Target, an HNH endonuclease family protein from Campylobacter coli (possibly a single domain of it): MKNTVFVFEDNIIFEINIFEKSNKEDFRYFLDENSNLTKSTKMIIVEAKQNIPSFENFLEVSRNFDSRKTKYILFLYAYVYDDFKQVIDSGSLEVEHILPKQWQNANFNEWDEQSHFEYLENIGNKILLPKKSNIKCIDNFFAKKQIEYSNSNNANLKEVLDLSKRTKNIWTKEDIDNRAQAIYSKMVEFLQG

Starting nanobody, numbered sequentially along the chain: QVQLQESGGGLVQAGGSLRLSCAAAGRTSNLANRGWFRQAPGKEREFVGTMDWIDGDTYYADSVKGRFIISRDNAKNTVYLQMNSLKPEDTAVYYCAALVVDRDELTADQYWGQGTQVTVSS

Folding the sequences together gives this model.
Amino acid sequence: MKNTVFVFEDNIIFEINIFEKSNKEDFRYFLDENSNLTKSTKMIIVEAKQNIPSFENFLEVSRNFDSRKTKYILFLYAYVYDDFKQVIDSGSLEVEHILPKQWQNANFNEWDEQSHFEYLENIGNKILLPKKSNIKCIDNFFAKKQIEYSNSNNANLKEVLDLSKRTKNIWTKEDIDNRAQAIYSKMVEFLQG
Amino acid sequence: QVQLQESGGGLVQAGGSLRLSCAAAGRTSNLANRGWFRQAPGKEREFVGTMDWIDGDTYYADSVKGRFIISRDNAKNTVYLQMNSLKPEDTAVYYCAALVVDRDELTADQYWGQGTQVTVSS
Repeated sequence: MKNTVFVFEDNIIFEINIFEKSNKEDFRYFLDENSNLTKSTKMIIVEAKQNIPSFENFLEVSRNFDSRKTKYILFLYAYVYDDFKQVIDSGSLEVEHILPKQWQNANFNEWDEQSHFEYLENIGNKILLPKKSNIKCIDNFFAKKQIEYSNSNNANLKEVLDLSKRTKNIWTKEDIDNRAQAIYSKMVEFLQG
Repeated sequence: QVQLQESGGGLVQAGGSLRLSCAAAGRTSNLANRGWFRQAPGKEREFVGTMDWIDGDTYYADSVKGRFIISRDNAKNTVYLQMNSLKPEDTAVYYCAALVVDRDELTADQYWGQGTQVTVSS
């Protein structure tokens, strides 16, 4: 059982217990019920609700998360994105970098060395993807990744399917900025109830 | 199986203008994006700008915004790069590039022209 906590000064954004739940109320009920847990767990949940970071602080802290913390944020966002309509199996998911680590060979994008460094680890450039699809994507350019995103293995990941269907064939700074803002805004909205 | 042919490169004085053309031939029905890249001596190839061929939306590198304009002629299957207010740092080989996406065949490929030299003298 794992927790995600929004704490901006200690490099912890969220710590939330995620059960195999299929609806929004089950996630909120768990958050509220845990307010009566042990002092350390209660402090984590209360701190997240009372100490919501600024968007800028969220971006800075989240870019330095290890893959485990990144997966927790993205996992909850995957549920929020689809309004908890489908159960998501977390067991085989990896963090996919939409703007790839190796970008020069496939650059129909606005990237140079500086902007790639600035955006690569932005939370808006990250999405959960089944391990098999993540391996197949590797460092391919966005239009080629869209083909793999359409794979039936991704059927219960609404975000991935929506990316596969968009007609814009490049992944831009604006896309990353918009996604990062959406992740932040929806997570704050979800915590505040 | 797309062939791209650039033209219009040359020598120009700083502050001047030059227009590059890139005609596409071959299997052009699935061309999704077309654009321009450049490579200065001793540097990596860098993005200049691209146009989404369906809706005509354009995207530019910050270094050329407001000075370079991408346009097209669909009948001639040609993309253009109008380069205004040229600077010596714009000196490079300019490459036309095209992105081909076929959702039915599940393929996506990139094609490149041979390049054309642009030299901006101070």

All structures and binding effects described here came from computation rather than measurement.

## Mutant 1: position 52

With p.Asp52Ser in CDR2, predicted affinity was essentially unchanged. Asp52 had only grazed target Thr167 and Lys168, so a smaller, neutral serine had little to lose. Binder Ile54 settled against Thr167, while binder Arg103 lost its hydrogen bond to target Asn169. The starting design remained the running best.

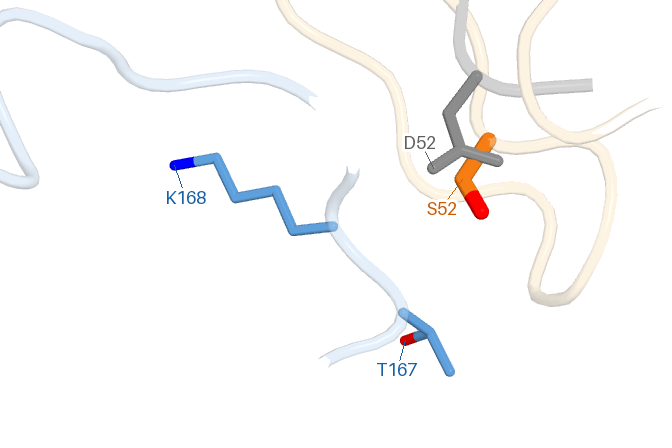
The p.Asp52Ser replacement, with the old side chain in gray, the new one in orange, and target Thr167 and Lys168 in blue. Each close-up shows one of several predicted models, with close polar atoms joined by dashes; the discussion ignores those that don't recur across predictions.

## Mutant 2: positions 97, 99 and 101

The CDR3 replacements p.Ala97Ser/p.Leu99Ile/p.Val101His decreased predicted affinity sharply. Ala97 and Leu99 had rested against target Phe108, with Leu99 also reaching Phe141 and Ala143. More polar side chains may have suited this hydrophobic patch poorly, but the mutant gave no reliable model of the complex in which to check.

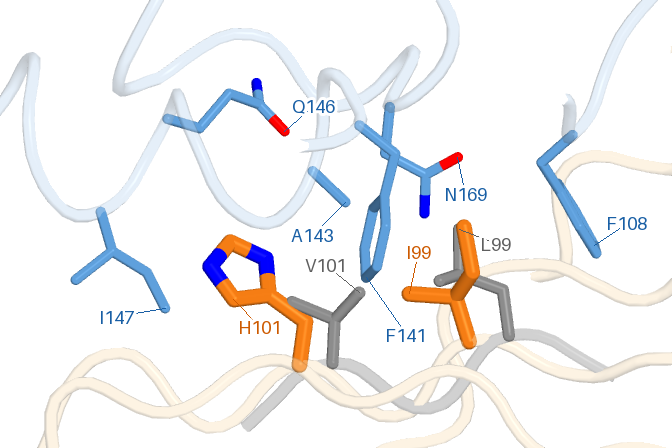
The p.Leu99Ile/p.Val101His replacements beside target Phe108, Phe141 and Ala143.

## Mutant 3: position 99

On its own, p.Leu99Ile left predicted affinity about level and was not kept. Isoleucine still met target Phe108 but no longer Phe141 or Ala143. Binder Arg103 lost its hydrogen bonds to target Gln146 and Asn169, which suggested that they mattered little. This replacement alone could not account for mutant 2.

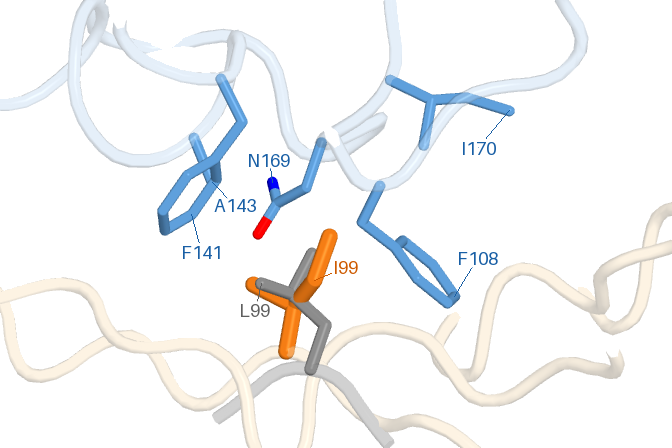
The p.Leu99Ile replacement with target Phe108, Phe141 and Ala143.

## Mutant 4: position 33

In CDR1, p.Asn33Thr made no appreciable difference to predicted affinity. Asn33 had leaned on target Phe108, whereas threonine only skimmed Phe108, Asn169 and Ile170. Binder Thr50 came into contact with the Phe108 ring, perhaps compensating. The running best did not change.

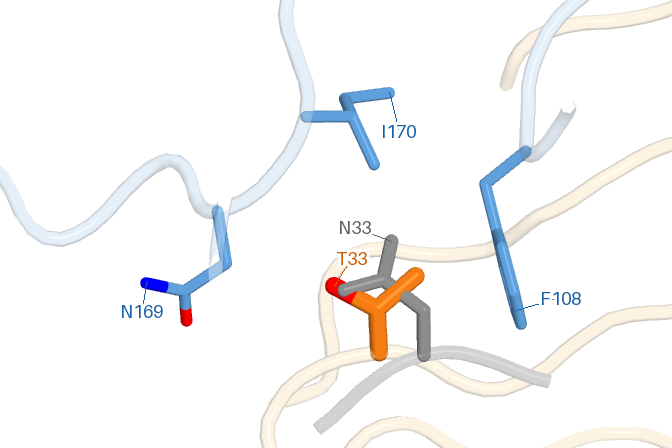
The p.Asn33Thr replacement near target Phe108, Asn169 and Ile170.

## Mutant 5: positions 98, 103 and 106

Combining p.Ala98Val/p.Arg103Lys/p.Leu106Ile caused a large decrease in predicted affinity. Arg103 had hydrogen-bonded to target Gln146, Asn169 and the Ser164 backbone, and Leu106 had covered target Ile147. Lysine kept the charge but offered fewer hydrogen-bond donors, while two new β-branched residues might have distorted CDR3. The binding mode was too uncertain to tell these possibilities apart.

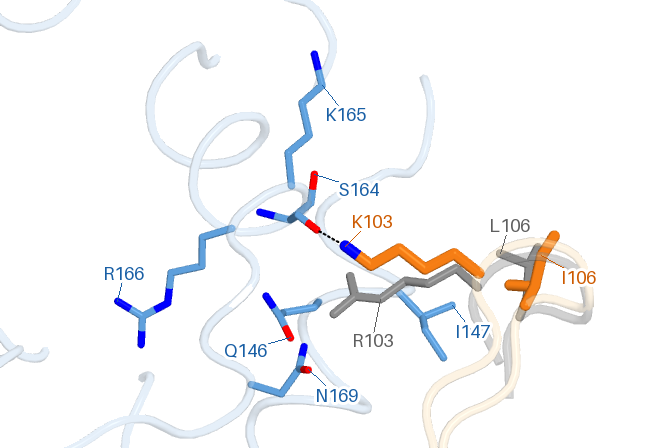
The p.Arg103Lys/p.Leu106Ile replacements with target Gln146, Ile147, Ser164 and Asn169.

## Mutant 6: positions 98, 103 and 110

For p.Ala98Phe/p.Arg103Tyr/p.Gln110Ser, predicted affinity decreased steeply. The mutant put a bulky ring where Ala98 had just reached target Phe108, removed the hydrogen-bonding arginine, and shortened a glutamine that had lain against target Phe108 and Phe141. Any of these could have been costly, and no dependable structure emerged to show which.

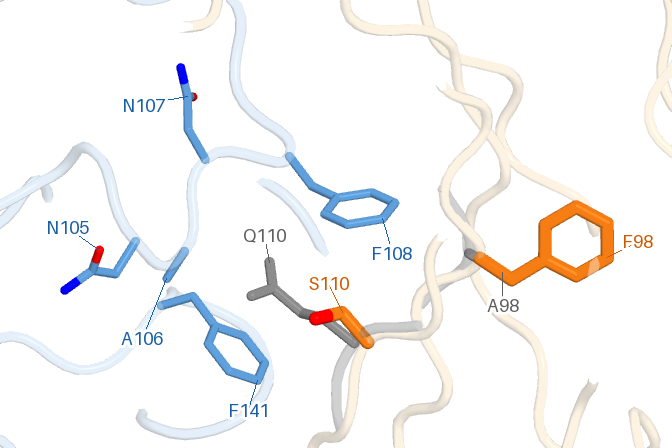
The p.Ala98Phe/p.Gln110Ser replacements, overlaid on the earlier design's pose, near target Phe108 and Phe141.

## Mutant 7: positions 59, 99 and 101

The mutant p.Tyr59Glu/p.Leu99Ile/p.Val101Thr greatly decreased predicted affinity, leaving the starting design as the running best. The nanobody could not be placed on the target with confidence. Since Ile99 had been tolerated alone, one plausible cause was the loss of the Tyr59 ring, which had rested on target Lys168 and Ile170. The more polar Thr101 could also have contributed.

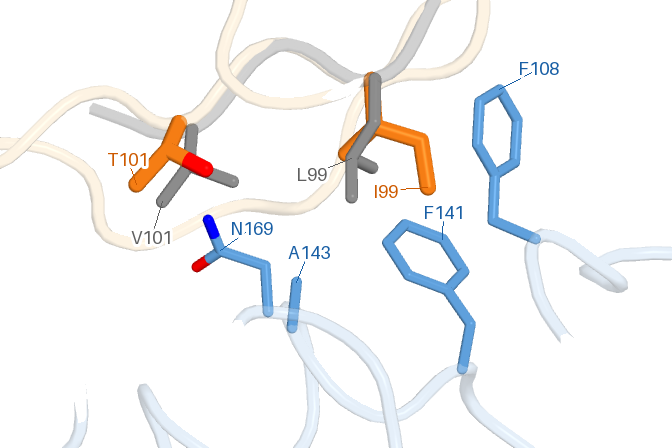
The p.Leu99Ile/p.Val101Thr replacements, overlaid on the earlier design's pose, with target Phe108, Phe141 and Ala143.

## Mutant 8: positions 33, 99 and 110

With p.Asn33Val/p.Leu99Ile/p.Gln110Glu, predicted affinity increased, and this mutant became the running best. Val33 made a hydrophobic contact with target Ile170 in place of the asparagine's contact with Phe108. Binder Ile99 and Glu110 both sat against target Phe108 and Phe141.

Nearby, binder Thr50 now touched Phe108 and hydrogen-bonded to its backbone, and binder Tyr59 exchanged packing against target Lys168 for a hydrogen bond to it. Binder Arg103 again gave up its bonds to Gln146 and Asn169. A better fit around Phe108 and Ile170 may have explained the gain, though no single replacement could be credited.

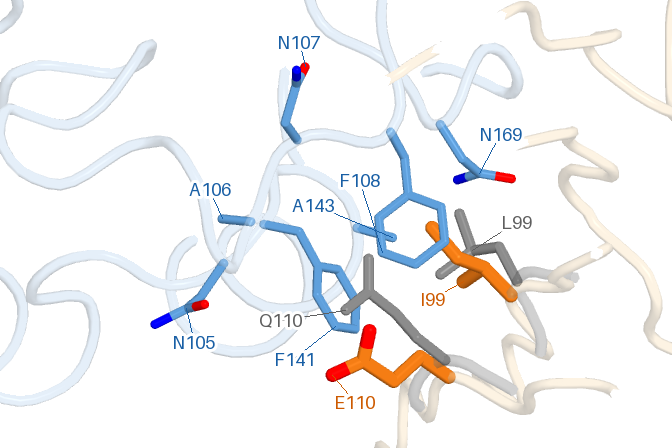
The p.Leu99Ile/p.Gln110Glu replacements around target Phe108 and Phe141.

## Mutant 9: positions 33, 106 and 110

Introducing p.Val33Asn/p.Leu106Gly/p.Glu110Gln decreased predicted affinity. The restored Asn33 only brushed target Ile170, and the restored Gln110 held target Phe141 but not Phe108. Binder Thr50 also lost its bond to the Phe108 backbone. Leu106 had made little contact in the running best, although glycine might have loosened the loop.

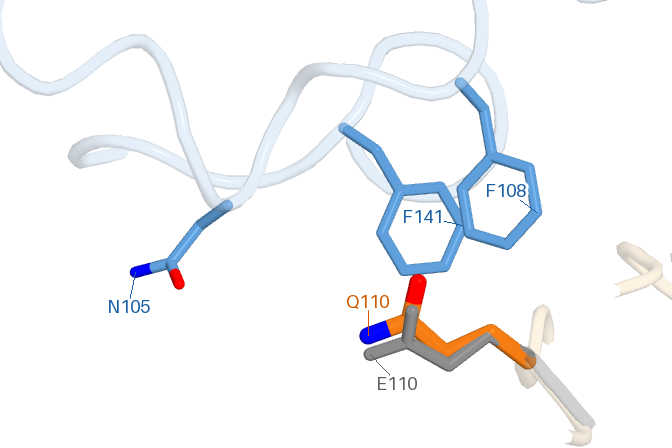
The p.Glu110Gln replacement beside target Asn105, Phe108 and Phe141.

## Mutant 10: positions 33, 106 and 110

The related p.Val33Ala/p.Leu106Gly/p.Glu110Gln also decreased predicted affinity. Ala33 met target Phe108 instead of Ile170, Gln110 again lost Phe108, and the hydrogen bond from binder Tyr59 to target Lys168 disappeared. Separating the like charges of binder Asp62 and target Asp112 was apparently not enough to compensate. Because mutants 9 and 10 shared two replacements, neither isolated position 33.

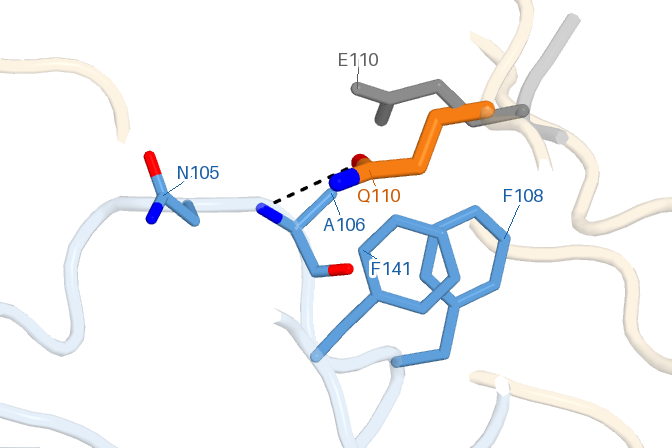
The p.Glu110Gln replacement with target Asn105, Ala106, Phe108 and Phe141.

## Mutant 11: positions 52, 101 and 110

For p.Asp52Ser/p.Val101Leu/p.Glu110Thr, the result was a decrease in predicted affinity. The contacts did not readily explain it. Ser52 bonded to the target backbone at Thr167 and Asn169, Leu101 reached target Ala143 and Ile147, and Thr110 bonded to target Lys144. Against these gains, binder position 110 lost target Phe141, binder Ala108 lost Ala143, and binder Arg103 lost a bond to the backbone of target Arg166.

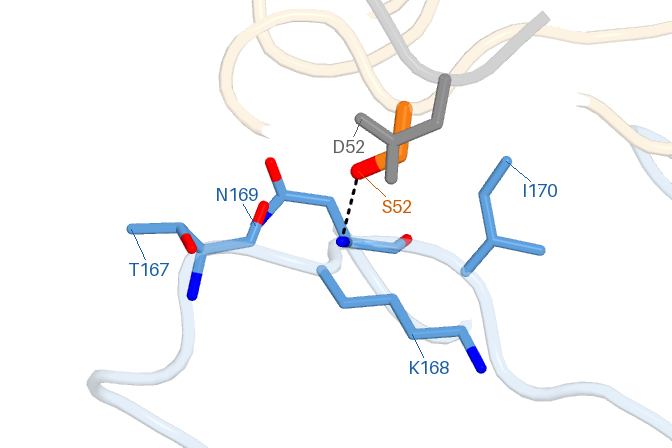
The p.Asp52Ser replacement alongside target Thr167, Lys168, Asn169 and Ile170.

## Mutant 12: positions 107, 108 and 110

With p.Thr107Lys/p.Ala108Tyr/p.Glu110Lys, predicted affinity decreased sharply, and mutant 8 stayed the running best. The small Ala108 had fitted against target Ala143 and Lys144, bonding to the latter through its backbone. Tyrosine may have been too large there, and the added lysines may have been repelled by Lys144, but no credible bound arrangement was available to support either idea.

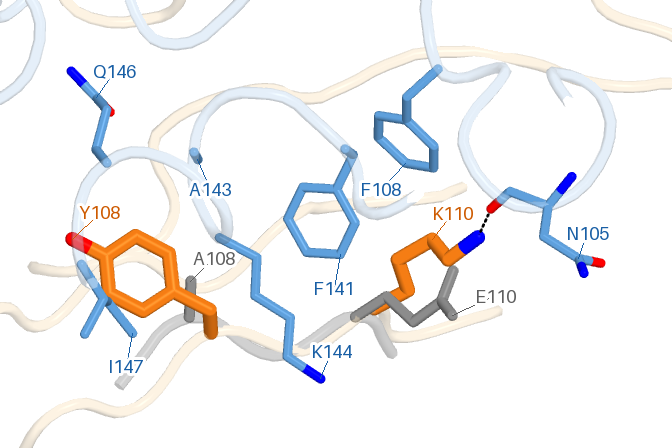
The p.Ala108Tyr/p.Glu110Lys replacements near target Phe108, Phe141, Ala143 and Lys144.

## Mutant 13: positions 30, 104 and 106

The replacements p.Asn30Gly/p.Asp104Ser/p.Leu106Arg increased predicted affinity, and all three entered the running best. Leu106 had scarcely reached Ile147 and Ser150 on a target helix. The longer arginine lay against Ile147 and hydrogen-bonded to its backbone and to Ser150, a good match for a side chain with a nonpolar stem and a polar tip. Binder positions 30 and 104 had no persistent target contact before or after, so Arg106 was the likeliest contributor, though indirect effects of the other two remained possible.

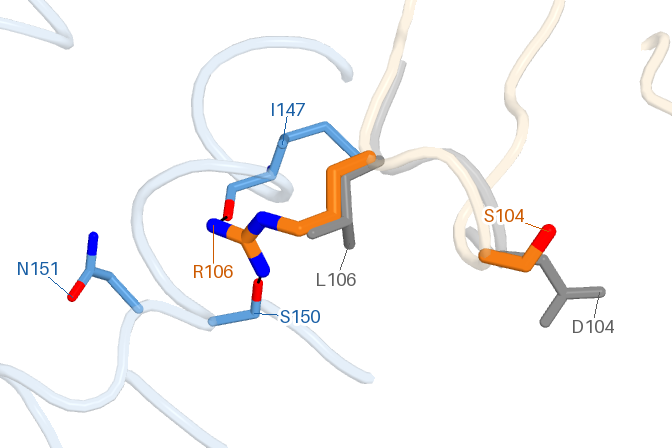
The p.Asp104Ser/p.Leu106Arg replacements with target Ile147, Ser150 and Asn151.

## Mutant 14: position 54

In CDR2, p.Ile54Ser increased predicted affinity and was carried into the running best. Isoleucine had made only glancing contact with target Thr167, whereas the small, polar serine hydrogen-bonded to its backbone. Binder Asp52 gained a salt bridge to target Lys168 and a bond to the Asn169 backbone, and the backbone of binder Ala32 also bonded to Asn169.

Serine seemed to let the nanobody settle more closely against this polar target loop. That apparently outweighed two lost contacts, from binder Ala108 to target Ala143 and from binder Glu110 to target Phe141.

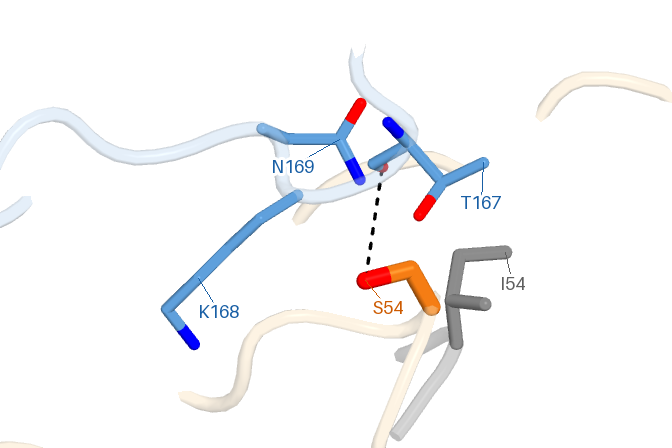
The p.Ile54Ser replacement beside target Thr167, Lys168 and Asn169.

## Mutant 15: position 52

After p.Asp52Glu, predicted affinity held roughly steady, and the running best kept Asp52. The longer glutamate preserved the hydrogen bonds to target Asn169 and Ile170 but not the salt bridge to Lys168. Binder Ser54 lost its bond to target Thr167, while binder Ala108 regained target Ala143. Neither of the lost polar contacts therefore appeared indispensable.

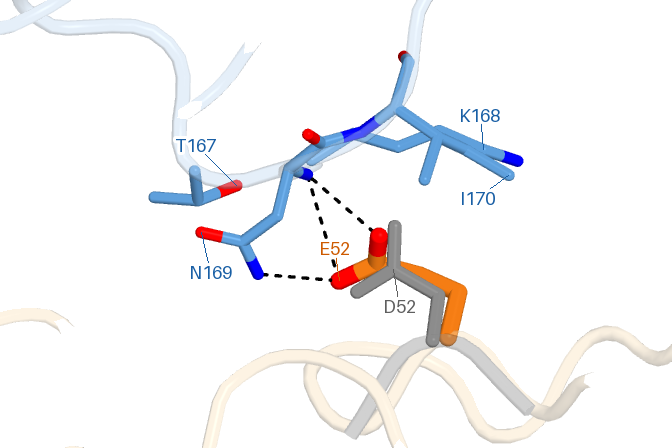
The p.Asp52Glu replacement with target Thr167, Lys168, Asn169 and Ile170.

## Mutant 16: positions 33, 55 and 57

Together, p.Val33Ala/p.Asp55Asn/p.Asp57Glu decreased predicted affinity. Alanine did not reproduce the packing of Val33 against target Phe108 and Ile170. Both aspartates had formed salt bridges with target Lys168, and neither the neutral Asn55 nor the longer Glu57 kept one, suggesting that reach mattered as well as charge. Binder Asp52 and Tyr59 also lost their polar links to Lys168, and binder Thr50 lost its bond to the Phe108 backbone. The hydrophobic and electrostatic costs could not be separated.

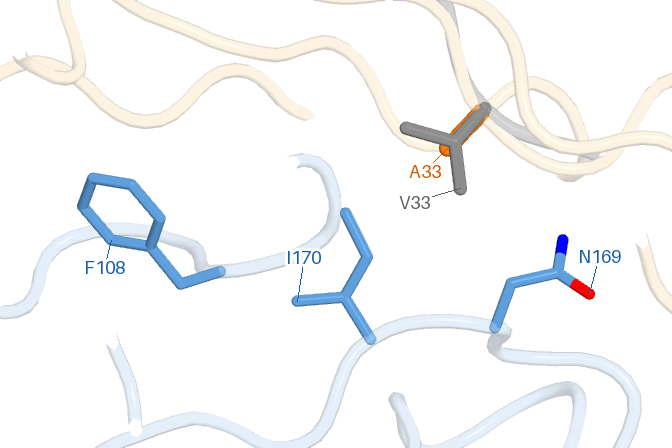
The p.Val33Ala replacement near target Phe108, Asn169 and Ile170.

## Mutant 17: positions 33, 99 and 101

The mutant p.Val33Asn/p.Ile99Trp/p.Val101Ile showed a large decrease in predicted affinity. Between them, Val33 and Ile99 had covered target Phe108, Phe141 and Ile170. Tryptophan may have overfilled this patch while asparagine removed nonpolar surface, although the modelled complex was too unreliable to reveal the new contacts.

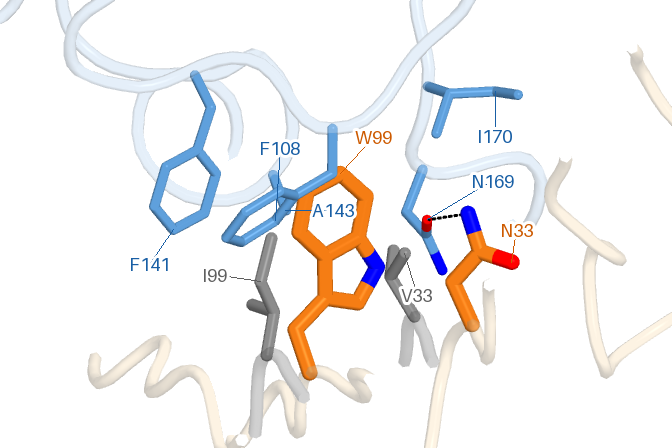
The p.Val33Asn/p.Ile99Trp replacements with target Phe108, Phe141 and Ile170.

## Mutant 18: positions 54, 55 and 59

With p.Ser54Asn/p.Asp55Tyr/p.Tyr59Ser in CDR2, predicted affinity decreased greatly. Asn54 lacked the bond to the target Thr167 backbone, and Tyr55 leaned on Thr167 instead of forming a salt bridge with target Lys168. Ser59 lost both the tyrosine's hydrogen bond to Lys168 and its broad contact with target Glu110, Ile170 and Thr172. The binder's Asp52 salt bridge and Ala32 backbone bond went too. New packing elsewhere, including binder Trp112 on target Phe108, evidently did not make up for these losses.

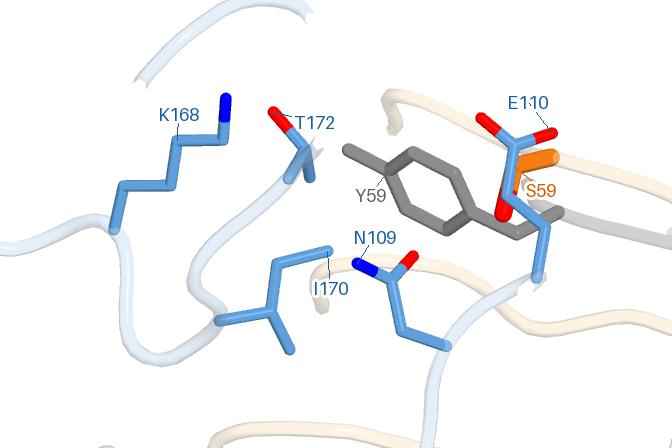
The p.Tyr59Ser replacement beside target Glu110, Lys168, Ile170 and Thr172.

## The overall best

Mutant 14 was the overall best, with a large increase in predicted affinity over the starting nanobody. It carried p.Asn30Gly/p.Asn33Val/p.Ile54Ser/p.Leu99Ile/p.Asp104Ser/p.Leu106Arg/p.Gln110Glu, and its interface was modelled with confidence.

Final sequence: QVQLQESGGGLVQAGGSLRLSCAAAGRTSGLAVRGWFRQAPGKEREFVGTMDWSDGDTYYADSVKGRFIISRDNAKNTVYLQMNSLKPEDTAVYYCAAIVVDRSERTADEYWGQGTQVTVSS

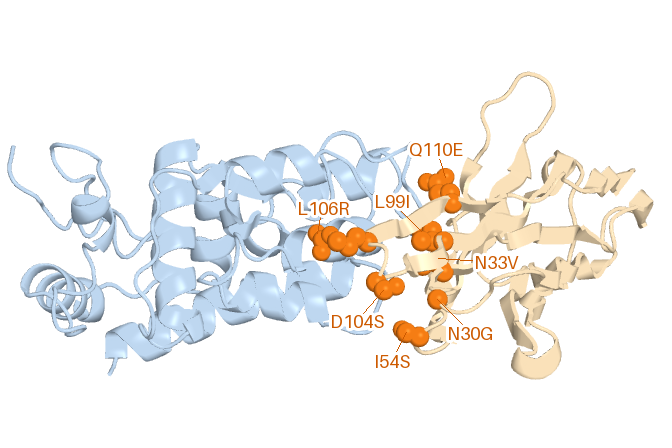
The whole final complex, with the target in pale blue, the binder in pale orange, and side chains that differ from the start as orange spheres.

## What the predictions favored

The predictions favored a close, largely nonpolar fit around target Phe108 and the neighboring Phe141 and Ile170. The binder supplied it through the framework rings of Phe37 and Phe47 and the modestly sized Val33, Thr50, Ala97 and Ile99. Binder Glu110 also met Phe108, and every mutant that replaced it had lower predicted affinity, although it was never changed alone.

Along the target loop from Thr167 to Ile170, the models favored short polar and acidic side chains in CDR2. Serine in place of isoleucine at position 54 was the only gain traced to a single replacement. Binder Asp52, Asp55 and Asp57 surrounded target Lys168, with glutamate tolerated at 52, and binder Tyr59 added both an aromatic surface and a hydrogen bond. In CDR3, long hydrogen-bond donors appeared to suit the target helices, with Arg106 reaching Ile147 and Ser150, and Arg103 the Ser164 backbone.

The changes to avoid were inferred from combined replacements and so were less certain. Predicted affinity decreased in mutants that put bulky aromatics at binder positions 98, 99 or 108, added lysines at 107 and 110, replaced Val33, Tyr59 or Arg103, or broke up the aspartate cluster around target Lys168.